# Mutating a nanobody against 2-iminobutanoate/2-iminopropanoate deaminase

The starting design is a 124-residue nanobody that sits against a largely helical surface of its target, a 2-iminobutanoate/2-iminopropanoate deaminase from Burkholderiales. None of these binders has been made or tested, and all structures and outcomes are computed.

Target sequence: MAGHPLNPASVCAPLGPYSQGVLTEGAGRWLHIAGQVGVSSEGELAQGFEAQAHAAWRNIQAMLEAAGMNAGDLVKVVTYVTDESQLPLLGPVRMAYLGEARPAATLVVVRALARPQWLIEVEASAYKPA

Starting nanobody: QVQLQESGGGLVQAGESLRLSCAASGGTSGIYVMGWFRQAPGKEREFVASIRWKSGYTYAMDFVKGRFTISRDNSKNTLYLQMNSLKPEDTAVYYCAAFEELGYYYPFSYKPYWGQGTQVTVSS

Here is the predicted structure of the unmutated complex.
């Protein structure tokens, strides 16, 4: 368990399956994951929104596994998408990789990512206590 | 309240086919995506395939691509999974899922509905 979900009554309850904060204490290992786009380890860009979203999350999962972590260790996730009409498609993708995990989360619709063919980018931080 | 009921699971031999069905009932007008997940013994639930309910656009994971086909019948509010060329590693409980958009401007708002699952067992 990455830390303690922090959802005080003085702040609006989460509007979805995330936490307003995740409090970590003590010694441990942090993993900060650079933004992942829908590009495979072979450099191939997945075609279509769902395919890119799944590829980005598989990259997050691979980073966690390399550090001996899992989705339950996620503390913060930031998601960037370029088309607000595709936002409802994120629910199934997030469920596929987060399960019951509720990291702190940001979701932003941006005009573009660094390449116009990139439809989604996901960055994350994870923490595992010692 | 959306209710999902899976059917069509069973015991088959490797190389055979099965067709899973998932009947949706209740307040289904807000559902925008349906999909299939599976959970093998001792493993976490994993995503298999999804379909955008209105357009019919589908996505399937690579490990089932070419073997499984997701489809739907809007007139019956029924989701299907045609599973061909089954392998022992496809053995799992298969769950139907429905994703409802709650209509908030802030799109974190969604609530998945789950069926109770149907067992698929593929013997070698």
């Amino acid at each position: 368990m990455a830390g303690h979900p922090l959802n005080p009554a003085s702040v609006c309850a989460p509007l979805g399956p995330y936490s307003q904060g995740v409090l970590t204490e003590g010694a441990g290992r942090w993993l900060h994951i650079a933004g992942q786009v829908g590009v495979s380890s072979e450099g191939e860009l997945a075609q279509g929104f769902e395919a890119q979203a799944h590829a980005a999350w598989r990259n997050i999962q691979a980073m966690l596994e390399a550090a001996g972590m899992n989705a339950g260790d996620l503390v913060k996730v930031v998601t960037y998408v370029t088309d607000e009409s595709q936002l409802p498609l994120l629910g199934p993708v997030r469920m596929a990789y987060l399960g019951e995990a509720r990291p702190a989360a940001t979701l932003v619709v941006v005009r573009a990512l660094a390449r116009p063919q990139w439809l989604i980018e996901v960055e994350a931080s994870a923490y595992k206590p010692a | 309240q959306v209710q999902l009921q899976e059917s069509g699971g069973g015991l088959v031999q490797a190389g055979e086919s099965l067709r899973l069905s998932c009947a949706a009932s209740g307040g289904t007008s807000g559902i925008y995506v349906m999909g299939w997940f599976r959970q093998a013994p001792g493993k976490e639930r994993e995503f298999v395939a999804s379909i955008r309910w209105k357009s019919g656009y589908t996505y399937a994971m690579d490990f089932v691509k070419g073997r499984f086909t997701i489809s739907r019948d809007n007139s019956k509010n029924t989701l299907y999974l045609q599973m061909n060329s089954l392998k022992p590693e496809d053995t799992a409980v298969y769950y139907c899922a429905a994703f409802e958009e709650l209509g908030y401007y802030y799109p974190f708002s969604y609530k998945p509905y789950w069926g109770q699952g149907t067992q698929v067992t593929v013997s070698s």

Residues are numbered sequentially along each chain, rather than by an antibody scheme.

The target helix bearing Gly91, Pro92 and Met95 runs through the middle of the site. The nanobody surrounds Met95 with Phe99, Tyr110 and Pro112 from its CDR3 loop, and with Phe37 and Trp114 from its framework. Its Phe108 reaches further, to target Tyr18, Arg94 and the strand from Ala105 to Leu107.

CDR1 rests against target Pro88 and Pro92. CDR2 covers the helix bearing target Glu50, which forms a salt bridge with binder Arg52. Each design below is made from, and compared with, the best design so far.

## Phe99Leu, Phe108His and Tyr110Arg

Together, Phe99Leu, Phe108His and Tyr110Arg rank far worse than the starting design. Binder Phe99 and Tyr110 originally cover target Gly91 and Met95, while Phe108 lies against the strand. The mutant cannot be placed reliably on the target. Losing aromatic surface and adding charge near target Arg94 could both hurt, but their effects cannot be separated.

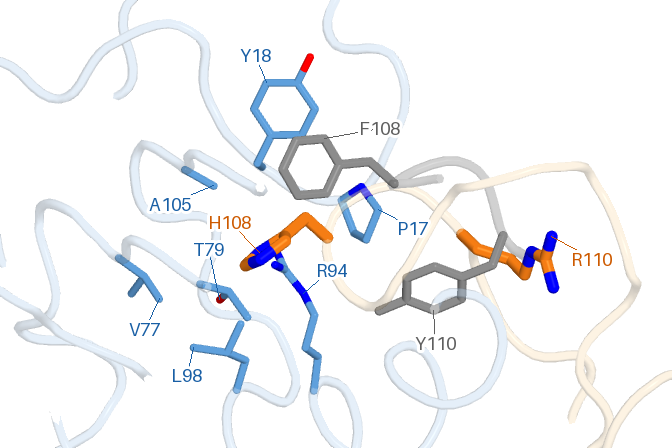
Phe108His and Tyr110Arg, overlaid on the earlier pose, with old side chains gray, new ones orange, and target residues including Tyr18, Arg94 and Ala105 blue. Only one of the repeated predictions is pictured each time, with dashes for its possible hydrogen bonds; only those that persist from model to model count as bonds in the text.

## Tyr105Asn

Tyr105Asn is predicted to be highly damaging. This CDR3 tyrosine has no persistent contact with the target, and the mutant's placement is uncertain, so contacts do not explain the result. The ring may help hold the loop in shape.

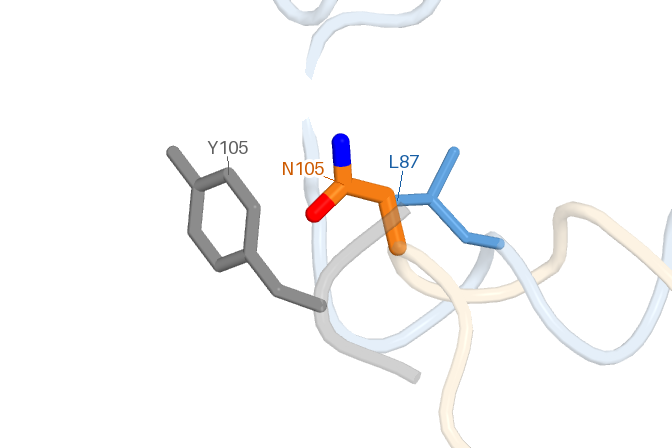
Tyr105Asn, overlaid on the earlier pose, with target Leu87.

## Phe99Ser

With Phe99Ser, the modelled interaction gets weaker. The binder's phenyl ring lies over target Gly91, Pro92 and Met95, where glycine's lack of a side chain lets a flat group approach the helix closely. No dependable pose emerges for the mutant, but serine is probably too small and polar to cover this patch.

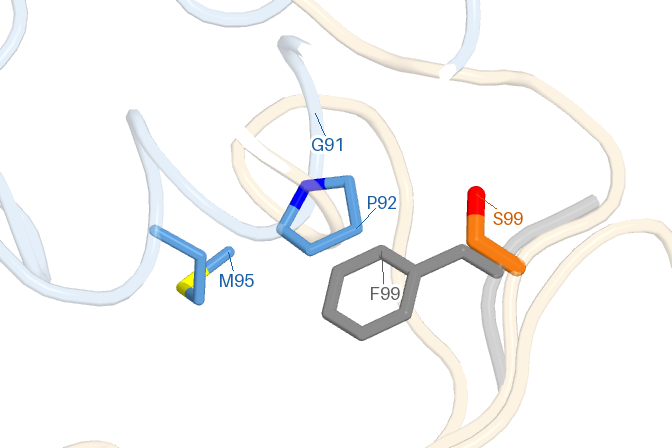
Phe99Ser, overlaid on the earlier pose, with target Gly91, Pro92 and Met95.

## Tyr110Asn

The Tyr110Asn design is expected to be a weaker binder. The original tyrosine spans from target Pro17, in a loop, to Gly91 and Met95 on the helix. A short, polar asparagine presumably cannot bridge these surfaces, although its contacts are uncertain.

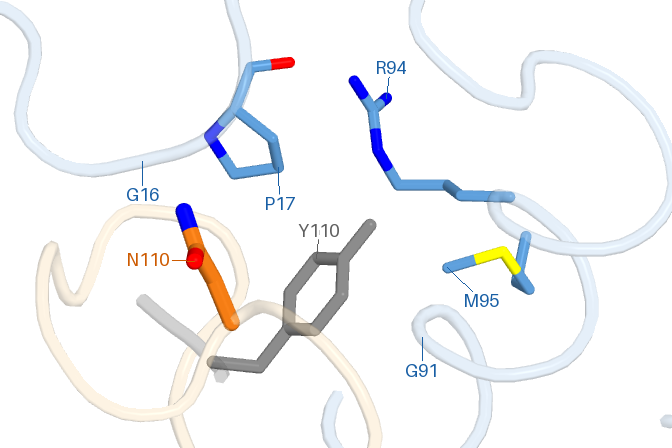
Tyr110Asn with target Pro17, Gly91, Arg94 and Met95.

## Tyr59Gln, Phe99Ala and Pro107Ile

Combining Tyr59Gln, Phe99Ala and Pro107Ile is computed to be strongly unfavorable. Beforehand, binder Tyr59 lies along target Glu50, Ala51 and His54, and binder Pro107 meets target Leu107. Afterward, the nanobody has no clear placement. Removing the Phe99 ring is a plausible contributor, given the serine result, but losing a CDR2 ring or proline's rigidity may also matter.

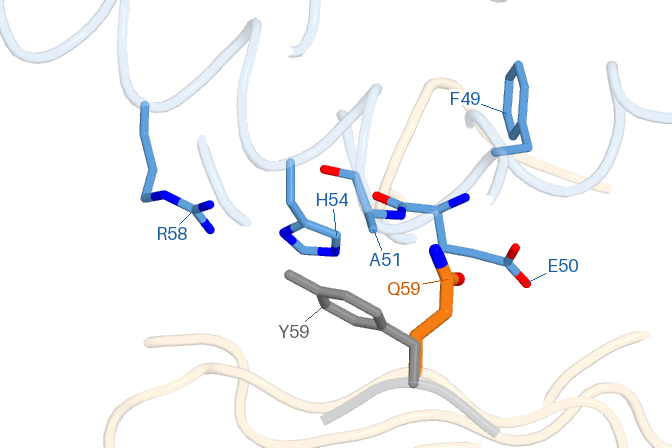
Tyr59Gln, overlaid on the earlier pose, with target Glu50, Ala51, His54 and Arg58.

## Tyr106Asn, Tyr110Phe and Pro112Leu

The design with Tyr106Asn, Tyr110Phe and Pro112Leu ranks about level with the start and is not kept. Binder Asn106 stays against target Leu15 and adds a hydrogen bond to its backbone. Phe110 retains the tyrosine's contacts with target Pro17, Gly91 and Met95, suggesting that the hydroxyl is dispensable here.

Binder Leu112, however, only grazes target Met95. Binder Phe99, Glu101 and Phe108 also lose touch with target Gly91, Pro88 and Thr106, respectively. The gains and losses may cancel.

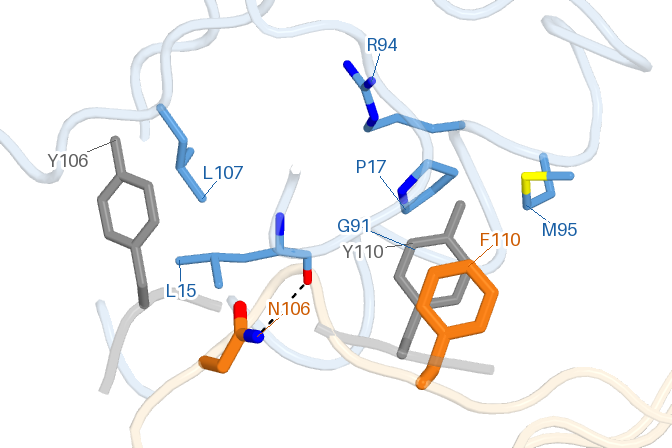
Tyr110Phe and Tyr106Asn with target Leu15, Pro17, Gly91 and Met95.

## Tyr57Phe

Tyr57Phe is predicted to be tolerated, with no gain to carry forward. The tyrosine leans against target Glu50, whereas phenylalanine makes no lasting target contact. That interaction appears to contribute little, perhaps because binder Arg52 and Tyr59 also engage the glutamate.

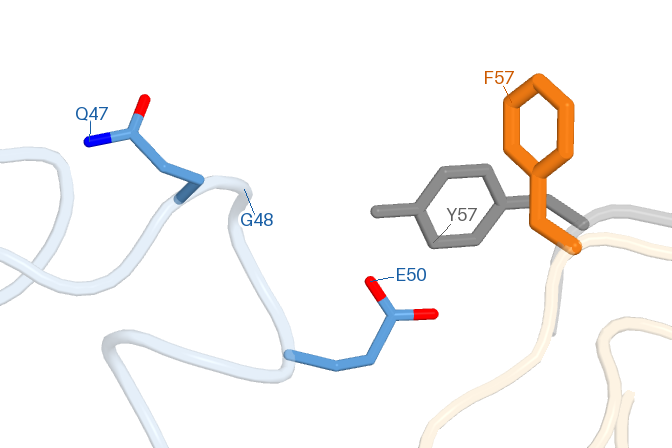
Tyr57Phe with target Gln47, Gly48 and Glu50.

## Val33Leu, Ser109Thr and Tyr110His

With Val33Leu, Ser109Thr and Tyr110His, the design ranks worse. Originally, binder Val33 touches target Pro92, Ser109 brushes target Leu15, and Tyr110 bridges loop and helix. The new arrangement is too uncertain to read. Histidine's smaller, more polar ring could be a handicap, in line with Tyr110Asn, but so could the added bulk at the other positions.

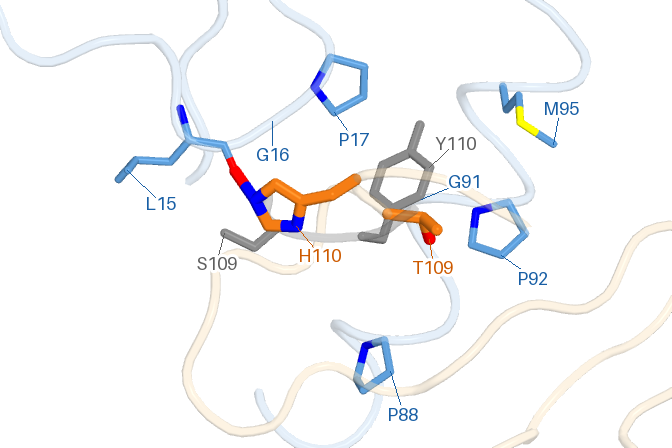
Tyr110His and Ser109Thr with target Leu15, Pro17, Gly91 and Met95.

## Phe108Leu

Phe108Leu leaves the modelled interaction about as strong as before and is not adopted. Leucine still reaches target Tyr18, Arg94, Ala105 and Leu107, giving up only Thr106. This site seems to need hydrophobic bulk more than an aromatic ring as such.

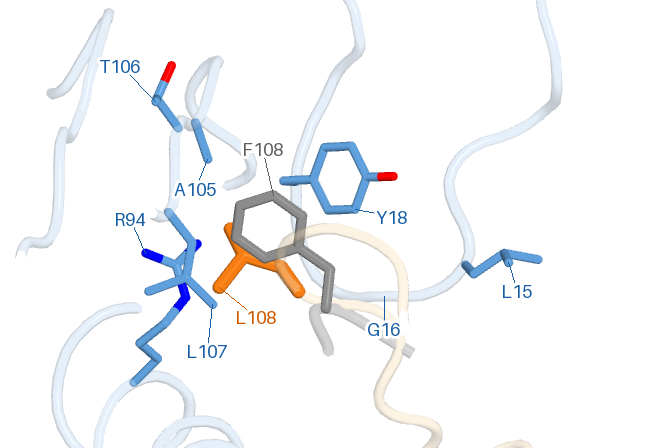
Phe108Leu with target Tyr18, Arg94, Ala105, Thr106 and Leu107.

## Phe99Asp

Phe99Asp is expected to give a much weaker binder, leaving the start as the best design so far. A short, charged side chain replaces the ring over target Gly91, Pro92 and Met95. The mutant has no trustworthy pose, but burying a carboxylate here would probably strip away its water without supplying a polar partner.

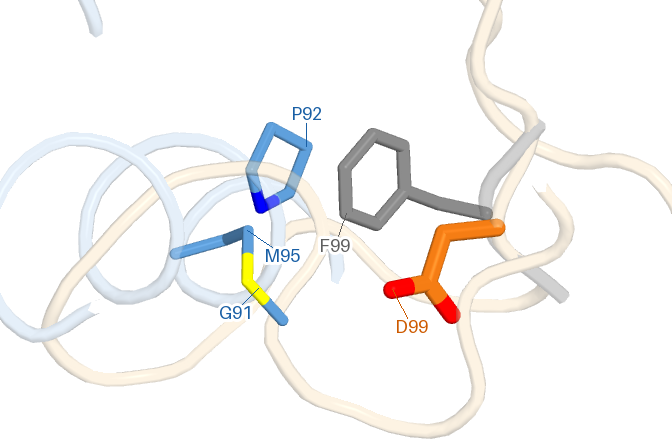
Phe99Asp, overlaid on the earlier pose, with target Gly91, Pro92 and Met95.

## Glu101Tyr

Glu101Tyr is computed to be strongly favorable, and this becomes the best design so far. Glutamate touches only target Pro88, while tyrosine covers both Leu87 and Pro88. Binder Val33 also gains contact with target Leu89.

The likely reason is a better chemical match. Leucine and proline side chains offer a carboxylate little, whereas an aromatic ring can shield their nonpolar surfaces from water.

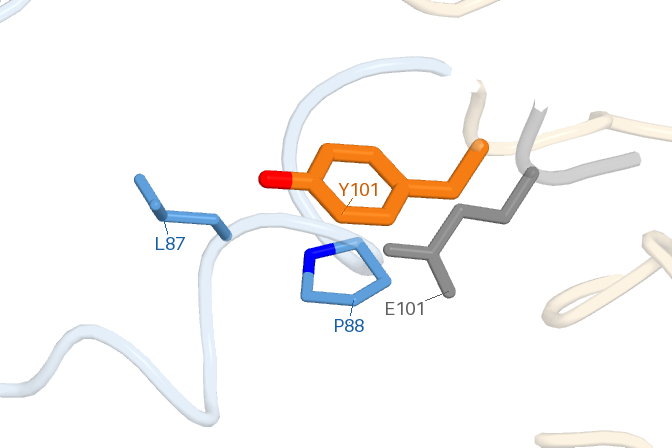
Glu101Tyr with target Leu87 and Pro88.

## Pro112Glu

Added to the Tyr101 design, Pro112Glu is computed to be neutral and is set aside. Glutamate touches target Met95 as proline does. Its methylene groups may provide the contact while the charge stays in water, which would explain why an acid is accepted here but not at binder position 99.

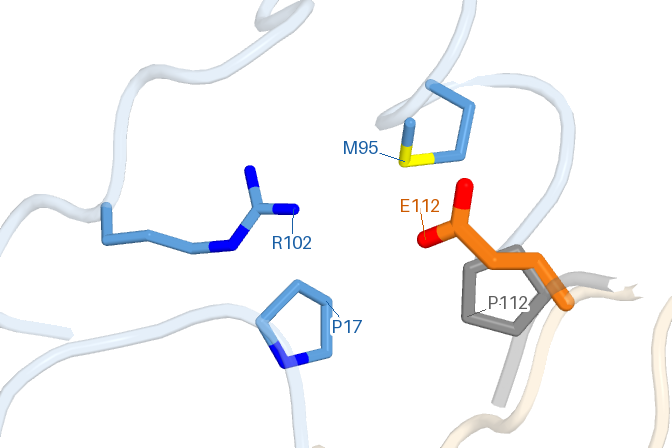
Pro112Glu with target Pro17, Met95 and Arg102.

## Tyr32Gln

Tyr32Gln ranks about the same as the best design so far, so tyrosine stays. Both side chains rest against target Pro88, and binder Ser109 gains contact with target Leu15. An aromatic ring seems unnecessary at this CDR1 position.

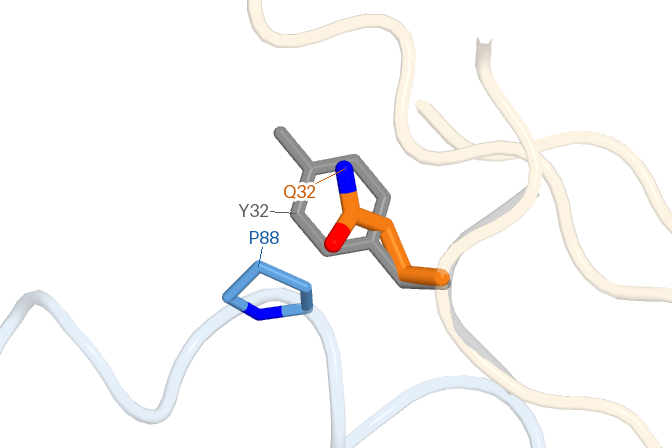
Tyr32Gln with target Pro88.

## Arg52Thr

Arg52Thr is predicted to be tolerated without improving the design, and is not retained. Arginine forms a salt bridge with target Glu50 and touches Leu89; threonine instead sits against Glu50 and hydrogen-bonds to it.

Other contacts shift too. Binder Tyr57 gains contact with target Ala51, including a hydrogen bond to its backbone, and binder Pro107 meets target Leu87. Meanwhile, binder Tyr59 leaves target Glu50 and Ala51, and binder Val33 leaves target Leu89. The new interactions may compensate for the salt bridge.

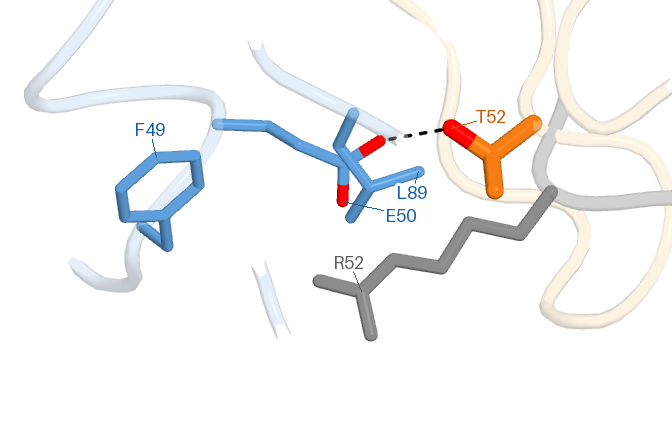
Arg52Thr with target Phe49, Glu50 and Leu89.

## Tyr32His, Tyr106Gly and Pro112Glu

With Tyr32His, Tyr106Gly and Pro112Glu, the modelled interaction gets stronger, and all three join Glu101Tyr in the best design so far. His32 and Glu112 preserve the contacts with target Pro88 and Met95, respectively, while Gly106 gives up the tyrosine's contact with target Leu15.

The gains appear at unmutated positions. Binder Tyr105 now meets target Leu15, and binder Tyr110 touches target Pro88 and hydrogen-bonds to the backbone of Leu87. A hydrogen bond from binder Tyr59 to target Arg58 is lost. Glycine's flexibility might let CDR3 settle differently, but no single mutation can take the credit: only Pro112Glu has been tried alone, with little effect.

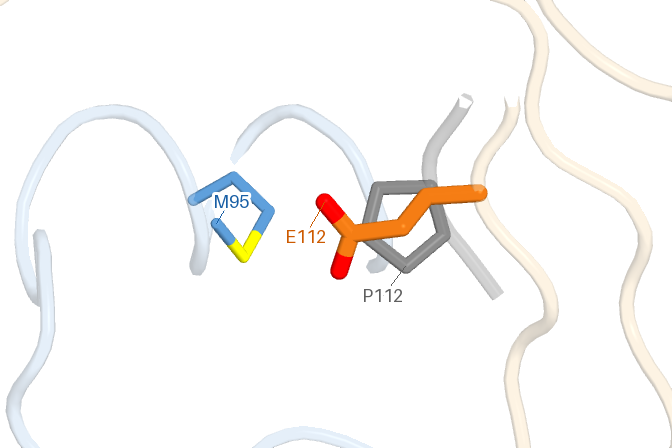
Pro112Glu with target Met95.

## Phe99Ser in the updated design

Applied to this new background, Phe99Ser ranks far worse and is discarded. The phenylalanine still covers target Gly91, Pro92 and Met95, and without it the nanobody again lacks a reliable placement. The contacts gained elsewhere apparently cannot substitute for this central ring.

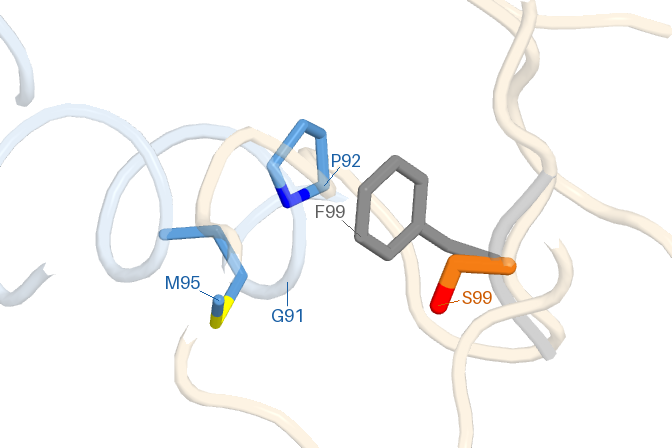
Phe99Ser, superimposed on the preceding pose, with target Gly91, Pro92 and Met95.

## His32Gln

His32Gln is expected to bind about equally well, and histidine is kept. Glutamine maintains the contact with target Pro88. Along with Tyr32Gln, this suggests that quite different side chains can serve at binder position 32.

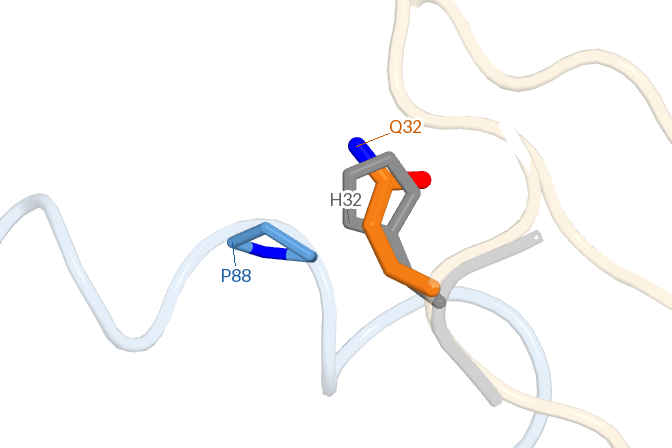
His32Gln with target Pro88.

## The resulting design

The best design overall carries Tyr32His, Glu101Tyr, Tyr106Gly and Pro112Glu. It ranks far better than the start, and its interface is predicted with moderate confidence.

Final nanobody: QVQLQESGGGLVQAGESLRLSCAASGGTSGIHVMGWFRQAPGKEREFVASIRWKSGYTYAMDFVKGRFTISRDNSKNTLYLQMNSLKPEDTAVYYCAAFEYLGYYGPFSYKEYWGQGTQVTVSS

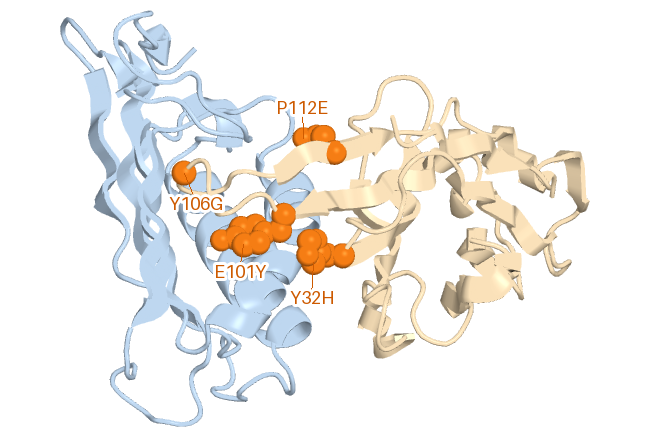
The final complex, with the target pale blue, the binder pale orange, and side chains that differ from the start as orange spheres.

## What this target wants from a binder

The predictions favor broad, largely nonpolar coverage of the target's helical stretch from Leu87 to Met95. Binder Phe99 covers target Gly91, Pro92 and Met95, and binder Tyr101, the clearest single gain, extends that coverage to Leu87 and Pro88. Binder position 110 is best served by a large aromatic side chain, while position 108 accepts phenylalanine or leucine against the target's strand.

Elsewhere the models allow more freedom. Target Glu50 can pair with either arginine or threonine at binder position 52. Binder positions 32, 57 and 112 accept substitutions, and position 106 does not appear to need its ring.

The predictions argue against small, polar or charged replacements for binder Phe99, and against a short polar residue in place of Tyr110. They also favor keeping binder Tyr105: replacing it with asparagine is predicted to be very costly even when it has no steady hold on the target.